Designing a minibinder against an NYN domain-containing protein

The target is an NYN domain-containing protein from Candidatus Nealsonbacteria.

Target sequence: MDAAKERRPRKRNKVLVLIDFENLLWNTERTPPERFSIIDGLDRIIKDISREIGPIVGVFVFLRAHLSYDWATYLQKMNFFIILCPPDVTKQKELQDTTDAELIRFGQLMIPQITGLTHLCIGSGDKDFEQLARTAILNGKRIAIIAGNRESLSGELSRLADLANEKLDGNKMIYILSQLADEYYEKSRTHPDVMQQA

Starting binder sequence: MTNEELAKKMVEALDEAIKGNPEKLAEAASIFLELAPRDALKELSKALSKSFPGFQFVFDSRFFDELEKAIKERKSQ

Predicted structure:
Amino acid sequence: MDAAKERRPRKRNKVLVLIDFENLLWNTERTPPERFSIIDGLDRIIKDISREIGPIVGVFVFLRAHLSYDWATYLQKMNFFIILCPPDVTKQKELQDTTDAELIRFGQLMIPQITGLTHLCIGSGDKDFEQLARTAILNGKRIAIIAGNRESLSGELSRLADLANEKLDGNKMIYILSQLADEYYEKSRTHPDVMQQA
Amino acid sequence: MTNEELAKKMVEALDEAIKGNPEKLAEAASIFLELAPRDALKELSKALSKSFPGFQFVFDSRFFDELEKAIKERKSQ
């Protein structure tokens, strides 16, 4: 029996997903079909991760309070955990710095506590998550990435995901929301019945 | 205690912490650490969705402080 049979991804793998919601939202600025949304994209990606890597322990979404007014109901329907990051009223730059710190802290606390964890999925292309990825790799975990688009994905973060995987299958471990939006748009153009919901 | 009962107990502790009983946040963190190894966080997400239908923002840095404390206490046992 070869090693590939013994490492069936769906039965032996266990994935923790940590999402920087604002990073994904701002970097999913393609011209999507009217009914495509970041929520549908994340739902599809979570299903793809479950099928291609393995069972997901939990999905934790980090966002500011003002974004939660628009998005919390949709996130709850997908059974995502919502981490509310305080607003930074004293800074002029994006809340992402505060969100980054909370996401990194949670990941560092929980990676050692989840029995049988094999993969950390980072839902951001931001280079600020390179150290979290290195920590996960040092703890024997493989890295997967969700990014809004390929252009915003840190090259070093992408390299770390590739290095952590034994087979260097970076495309399987990197999930791009804008690519799904493009596919969804093409599908709606050729099969309008599928897009009708109202 | 079943995973569903633990999840419900955690949600009750979180509700009490929101209502101004901060010691319940430590209880919530301790239960979270029981659920995580059991692969039962799915039961928790279901319970949270039912109890807090608008937001699930009960997790913040204060919860992470209690989580870290609980982890430290478990190592010393």

All structures and binding effects described here are computed predictions, not measurements.

Will Pro53→Ser let the binder engage the target more strongly? No, it is predicted to bind about as strongly. This loop proline only grazes the target's Gln76, and serine makes no lasting contact, so little seems to be at stake. The starting design remains the current lead.

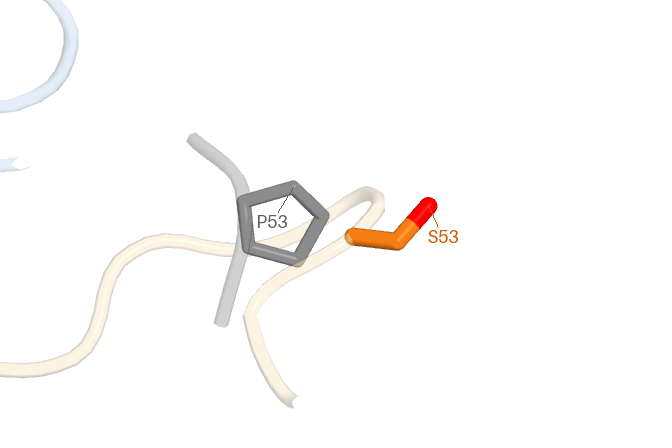
Pro53→Ser with no target residue near enough to draw, in close-up colours of gray for old side chains, orange for new and blue for the target. Only one of the repeated predictions is pictured each time, with dashes for its possible hydrogen bonds; only those that persist from model to model count as bonds in the text.

If Leu41→Val were made, would you expect a stronger or weaker binder? Much weaker, by prediction. Leu41, in the binder's third helix, rests against the target's Val57, Phe60 and Phe81. Valine picks up Gly58 but loses Phe60, suggesting that this hydrophobic patch needs leucine's longer reach.

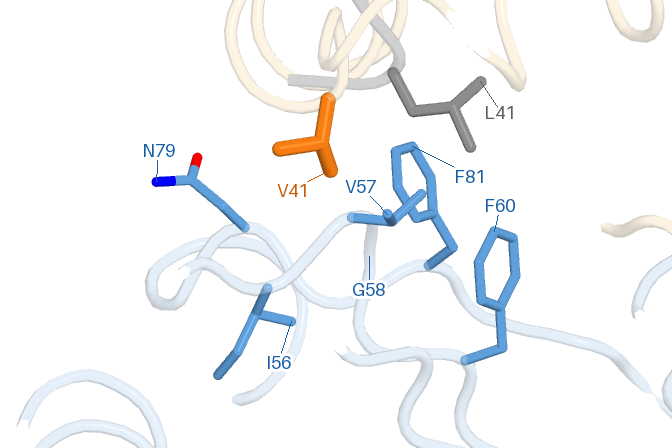
Leu41→Val beside the target's Val57, Gly58, Phe60 and Phe81.

Is predicted binding lower or higher after Leu48→Lys? Lower. Leu48, further along that helix, lies against the target's Phe81, while lysine finds no stable partner. The binder's Leu41 and Ser45 also leave Phe81, although its Phe57 moves in. A charged side chain probably suits this aromatic surface poorly.

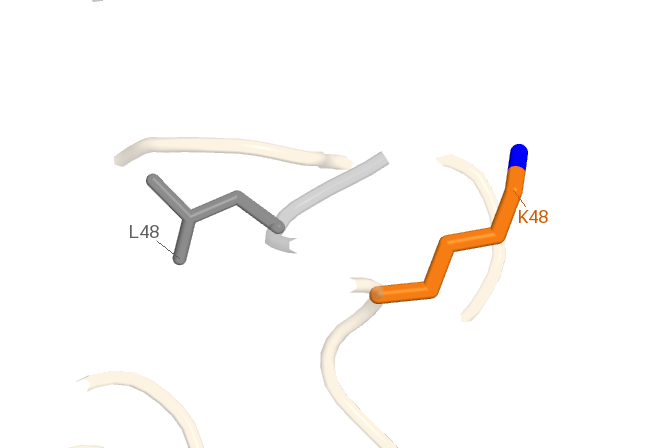
Leu48→Lys, with no target residue near enough to draw.

Does Phe32→Leu + Ala36→Pro render the binder less effective? Yes, far less effective in the prediction. In the binder's second helix, Phe32 nestles among the target's Phe60, Phe106 and Met110, and Ala36 skims Met110 and Ile114. The variant cannot be placed reliably on the target. Either the lost ring or a proline-distorted helix could be responsible.

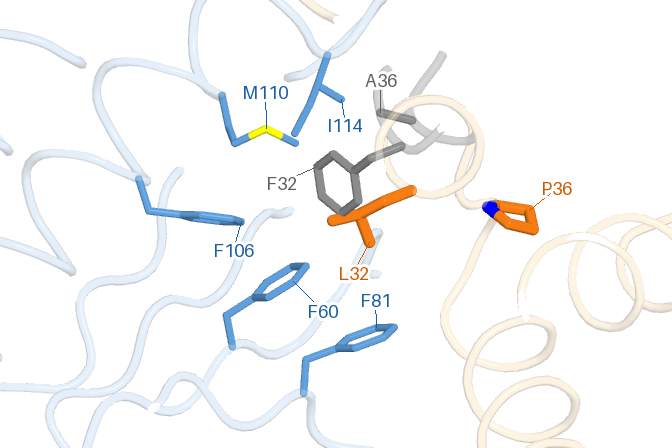
Phe32→Leu + Ala36→Pro near the target's Phe60, Phe106, Met110 and Ile114.

Will Ile71→Asn let the binder engage the target more strongly? No, less strongly, as modelled. Ile71, in the fourth helix, leans on the target's Leu109 and Gln113. Asparagine keeps Leu109 and hydrogen-bonds to Gln113, but the binder's Leu33 and Leu67 lose the target's Met110. The new bond apparently cannot replace nonpolar packing.

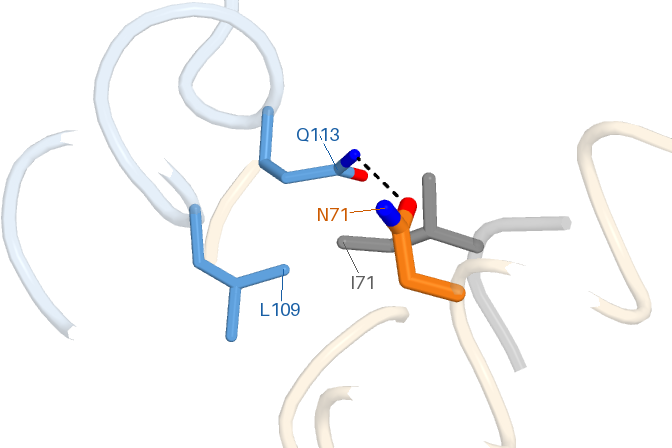
Ile71→Asn beside the target's Leu109 and Gln113.

Would Phe55→Met + Leu67→Phe give a stronger or weaker binder? Neither; predicted binding is comparable. Loop residue 55 trades contact with the target's Ser68 and Ala72 for a backbone hydrogen bond to Gln76. In the fourth helix, Phe67 touches the target's Leu109 as well as the Met110 that leucine reached. Gains and losses may cancel, and the pair is not kept.

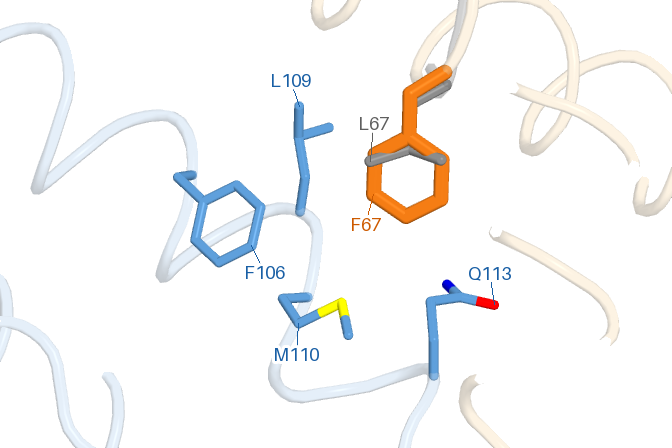
Leu67→Phe near the target's Phe106, Leu109 and Met110.

Is predicted binding lower or higher after Pro53→Thr + Phe64→Arg? Lower. Thr53, like serine before it, makes no lasting contact. Phe64, in the fourth helix, sits among the target's Phe62, Ile83, Glu102, Arg105 and Phe106. Arginine gives up that packing for a salt bridge to Glu102 and brings positive charge close to Arg105. This is the likelier cause, though it is not tested alone.

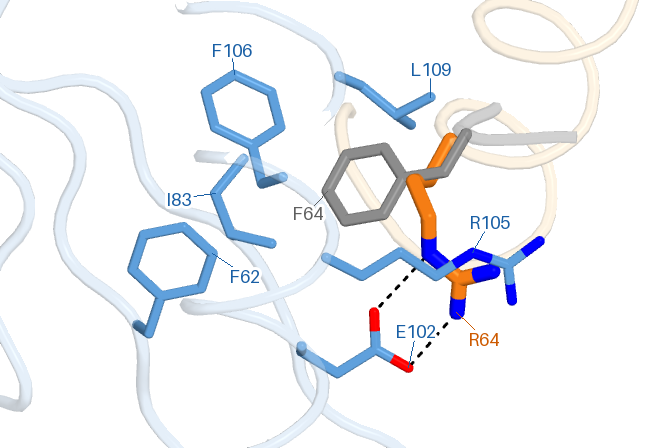
Phe64→Arg near the target's Glu102, Arg105 and Phe106.

Does Phe59→Tyr render the binder less effective? Yes, it is computed to be less effective. Both rings at this loop position touch the target's Ile83, but the variant loses a backbone hydrogen bond to Leu84. The added hydroxyl may nudge the loop away from that target strand.

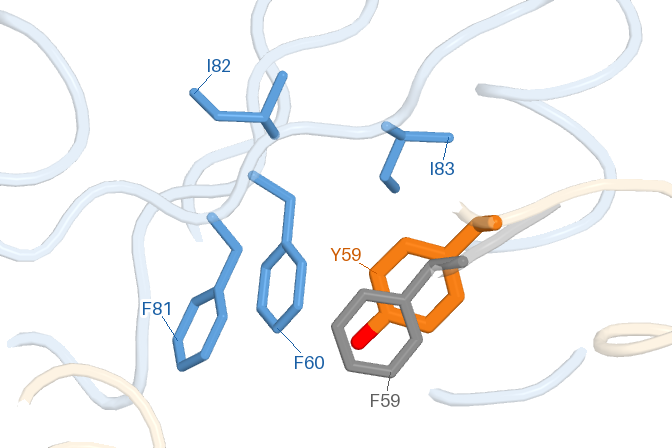
Phe59→Tyr beside the target's Phe60, Phe81, Ile82 and Ile83.

Will Ser49→Arg let the binder engage the target more strongly? Yes, more strongly by prediction. Ser49, in the third helix, hydrogen-bonds to the backbone of the target's Gln76. Arginine lies along Gln76 and hydrogen-bonds to Asn79, so its length and polar tip seem to suit this polar edge. This variant becomes the current lead.

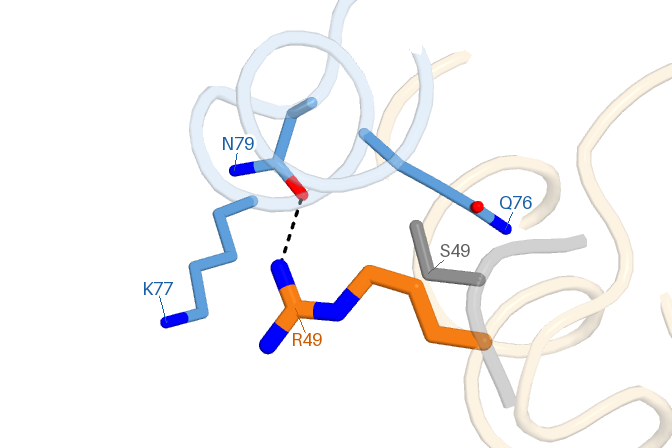
Ser49→Arg beside the target's Gln76, Lys77 and Asn79.

If Leu33→Ala were made, would you expect a stronger or weaker binder? Weaker, the prediction says. Leu33 reaches from the second helix to the target's Met110. Alanine loses that contact, presumably because it is too short.

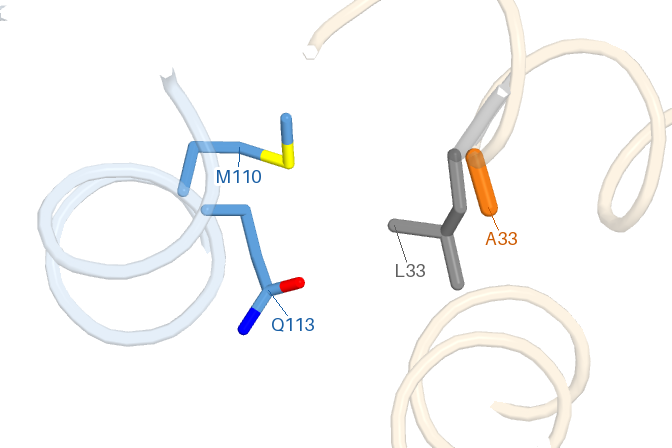
Leu33→Ala near the target's Met110 and Gln113.

Is modelled binding lower or higher after Phe64→Tyr? Lower. Tyrosine keeps most of phenylalanine's contacts but loses the target's Phe62. Together with the arginine variant, this suggests that the site dislikes a polar tip.

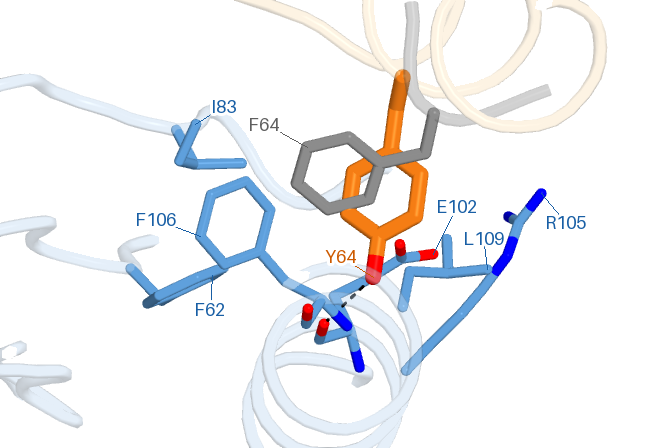
Phe64→Tyr among the target's Phe62, Ile83, Glu102, Arg105 and Phe106.

Does Phe57→Asn + Leu67→Ala render the binder less effective? Yes, the predicted loss is large. In the current lead, loop residue Phe57 just brushes the target's Ile82, and Leu67 rests on Phe106. Asn57 hydrogen-bonds to the target backbone at Phe80 and Ile82, but Ala67 only skims Leu109, and the binder's Ser45 and Leu48 leave the target's Phe81. Lost packing probably outweighs the new bonds, though neither substitution can be singled out.

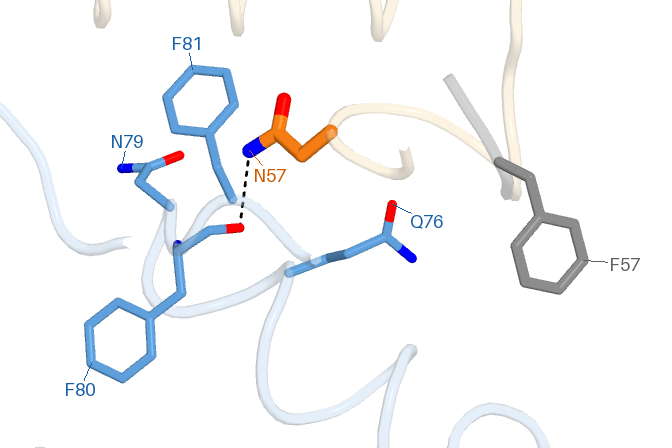
Phe57→Asn near the target's Gln76, Asn79, Phe80 and Phe81.

Will Pro37→Ser let the binder engage the target more strongly? Yes, stronger binding is predicted. Both residues, at the end of the second helix, only graze the target's Gln113 and Thr115, so direct contacts do not explain the gain. A freer backbone may help: the binder's Leu33 now reaches Gln113, and its Gln56 reaches Gln76 and Ile82. Ser37 joins Arg49 in the current lead.

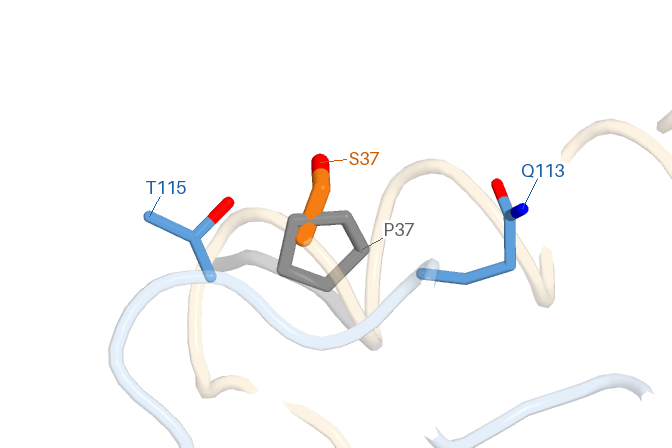
Pro37→Ser beside the target's Gln113 and Thr115.

Would Ile71→Pro give a stronger or weaker binder? Much weaker, as computed. Proline loses isoleucine's contacts with the target's Leu109 and Gln113 and probably disrupts the fourth helix. Further away, the binder's Gln56, Val58 and Phe59 lose their hold on the target's Ile82.

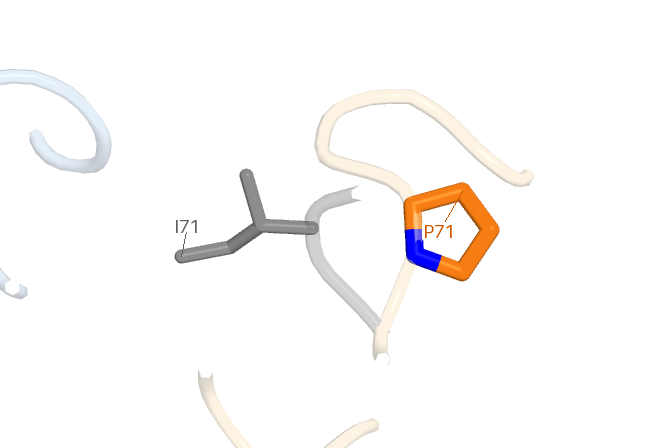
Ile71→Pro, with no target residue near enough to draw.

Is predicted binding lower or higher after Gln56→Ile? Neither; it is essentially the same. This loop glutamine touches the target's Ala72, Gln76 and Ile82 and hydrogen-bonds to Gln76. Isoleucine settles against Ala72 and Thr73, while the backbone of the binder's Phe57 bonds to Gln76 instead. The exchange looks even, and the current lead keeps glutamine.

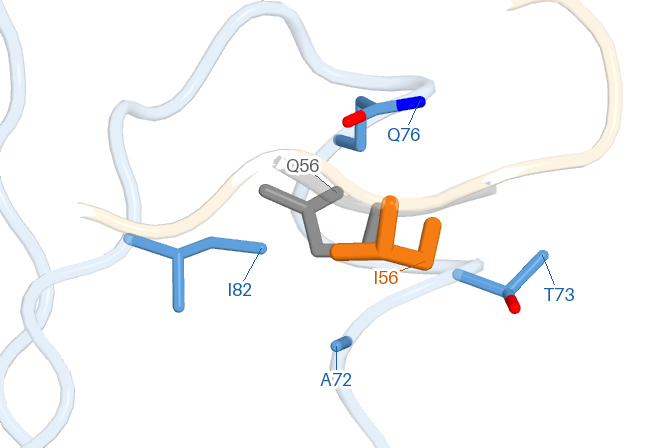
Gln56→Ile near the target's Ala72, Thr73, Gln76 and Ile82.

Does Leu67→Phe alone render the binder less effective? Yes, less effective as modelled. The ring keeps the target's Phe106 and adds Met110, but the binder's Leu33 loses Met110, as it did when Phe67 accompanied Met55. The ring may simply displace a neighbour. The earlier pair's neutral result could reflect Met55 or the different lead.

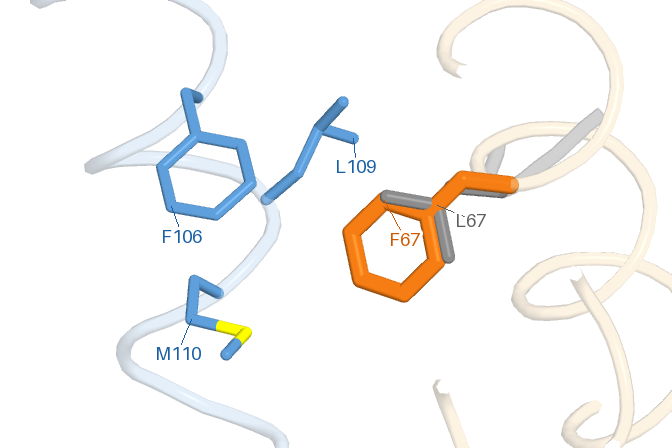
Leu67→Phe beside the target's Phe106, Leu109 and Met110.

Will Leu67→Ala + Glu68→Arg let the binder engage the target more strongly? No, far less strongly by prediction. Ala67 again gives up the target's Phe106. Its neighbour Glu68 forms a salt bridge with the target's Arg105 and touches Leu109, whereas arginine loses both and sets like charges side by side. Both substitutions plausibly contribute.

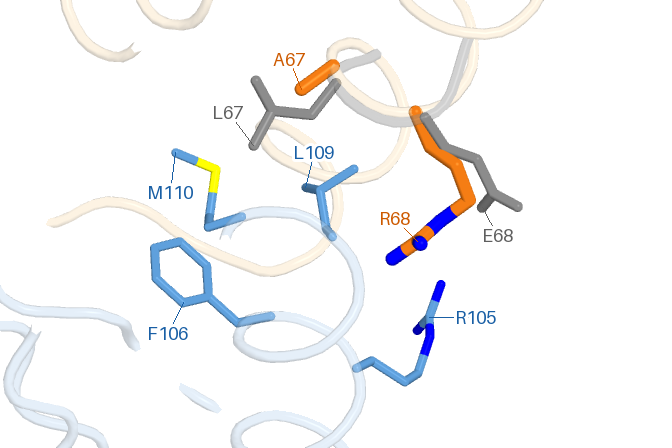
Leu67→Ala + Glu68→Arg near the target's Arg105, Phe106 and Leu109.

If Gly54→Ile + Phe64→Ile were made, would you expect a stronger or weaker binder? Stronger, in the prediction. Loop residue 54 has no lasting target contact before or after. Ile64 keeps the target's Arg105 and Phe106 but gives up Phe62, Ile83 and Glu102, while the backbone of the binder's Ser61 gains a hydrogen bond to Arg105. A compact nonpolar residue may fit better, or Ile54 may stiffen the loop; the effects cannot be separated. Both are kept.

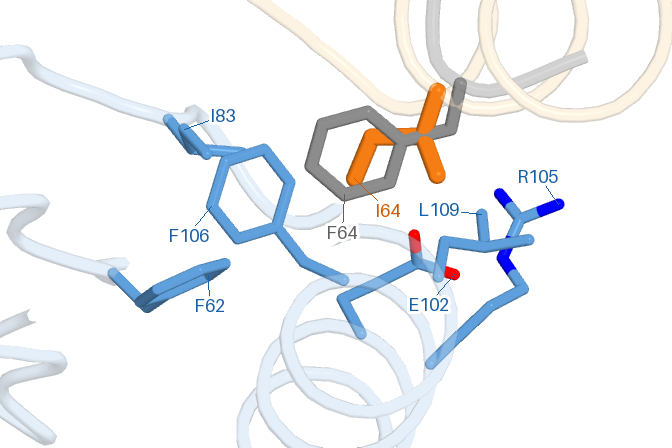
Phe64→Ile near the target's Ile83, Glu102, Arg105 and Phe106.

The best design therefore carries Pro37→Ser + Ser49→Arg + Gly54→Ile + Phe64→Ile. It is predicted to bind far better than the start, with a confidently modelled interface.

Final binder sequence: MTNEELAKKMVEALDEAIKGNPEKLAEAASIFLELASRDALKELSKALRKSFPIFQFVFDSRFIDELEKAIKERKSQ

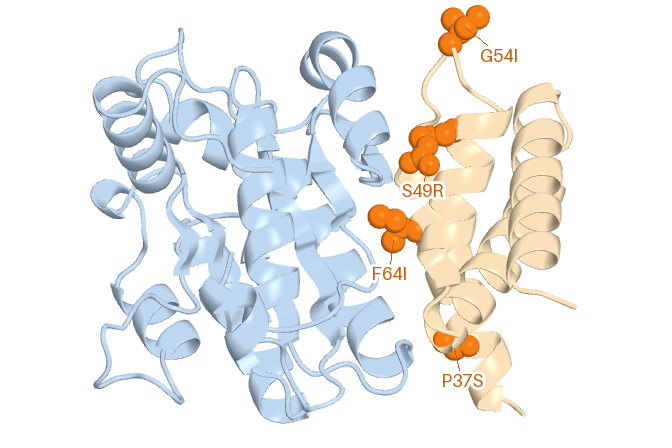
The final complex, with the target pale blue, the binder pale orange and the changed side chains as orange spheres.

The predictions favor a binder that covers the target's hydrophobic strand and helix surfaces with well-sized nonpolar side chains. Binder leucines at 41 and 48 cover the target's Phe60 and Phe81. Binder Phe32, Leu33, Leu67 and Ile71 cover the helix bearing Phe106, Leu109 and Met110. Position 64 appears to want a nonpolar residue, though not necessarily a ring, and Phe59 keeps its backbone paired with the target's Ile82 and Leu84.

Around the edge, the predictions favor binder Arg49 against the target's Gln76 and Asn79, acidic residues at 65 and 68 facing its Arg105, and serine over proline at 37. Binder positions 53 and 56 look tolerant. The changes to avoid are shortening the leucines, enlarging Leu67, adding polar groups to hydrophobic contacts, placing positive charge near the target's Arg105, and introducing proline into the contacting helices.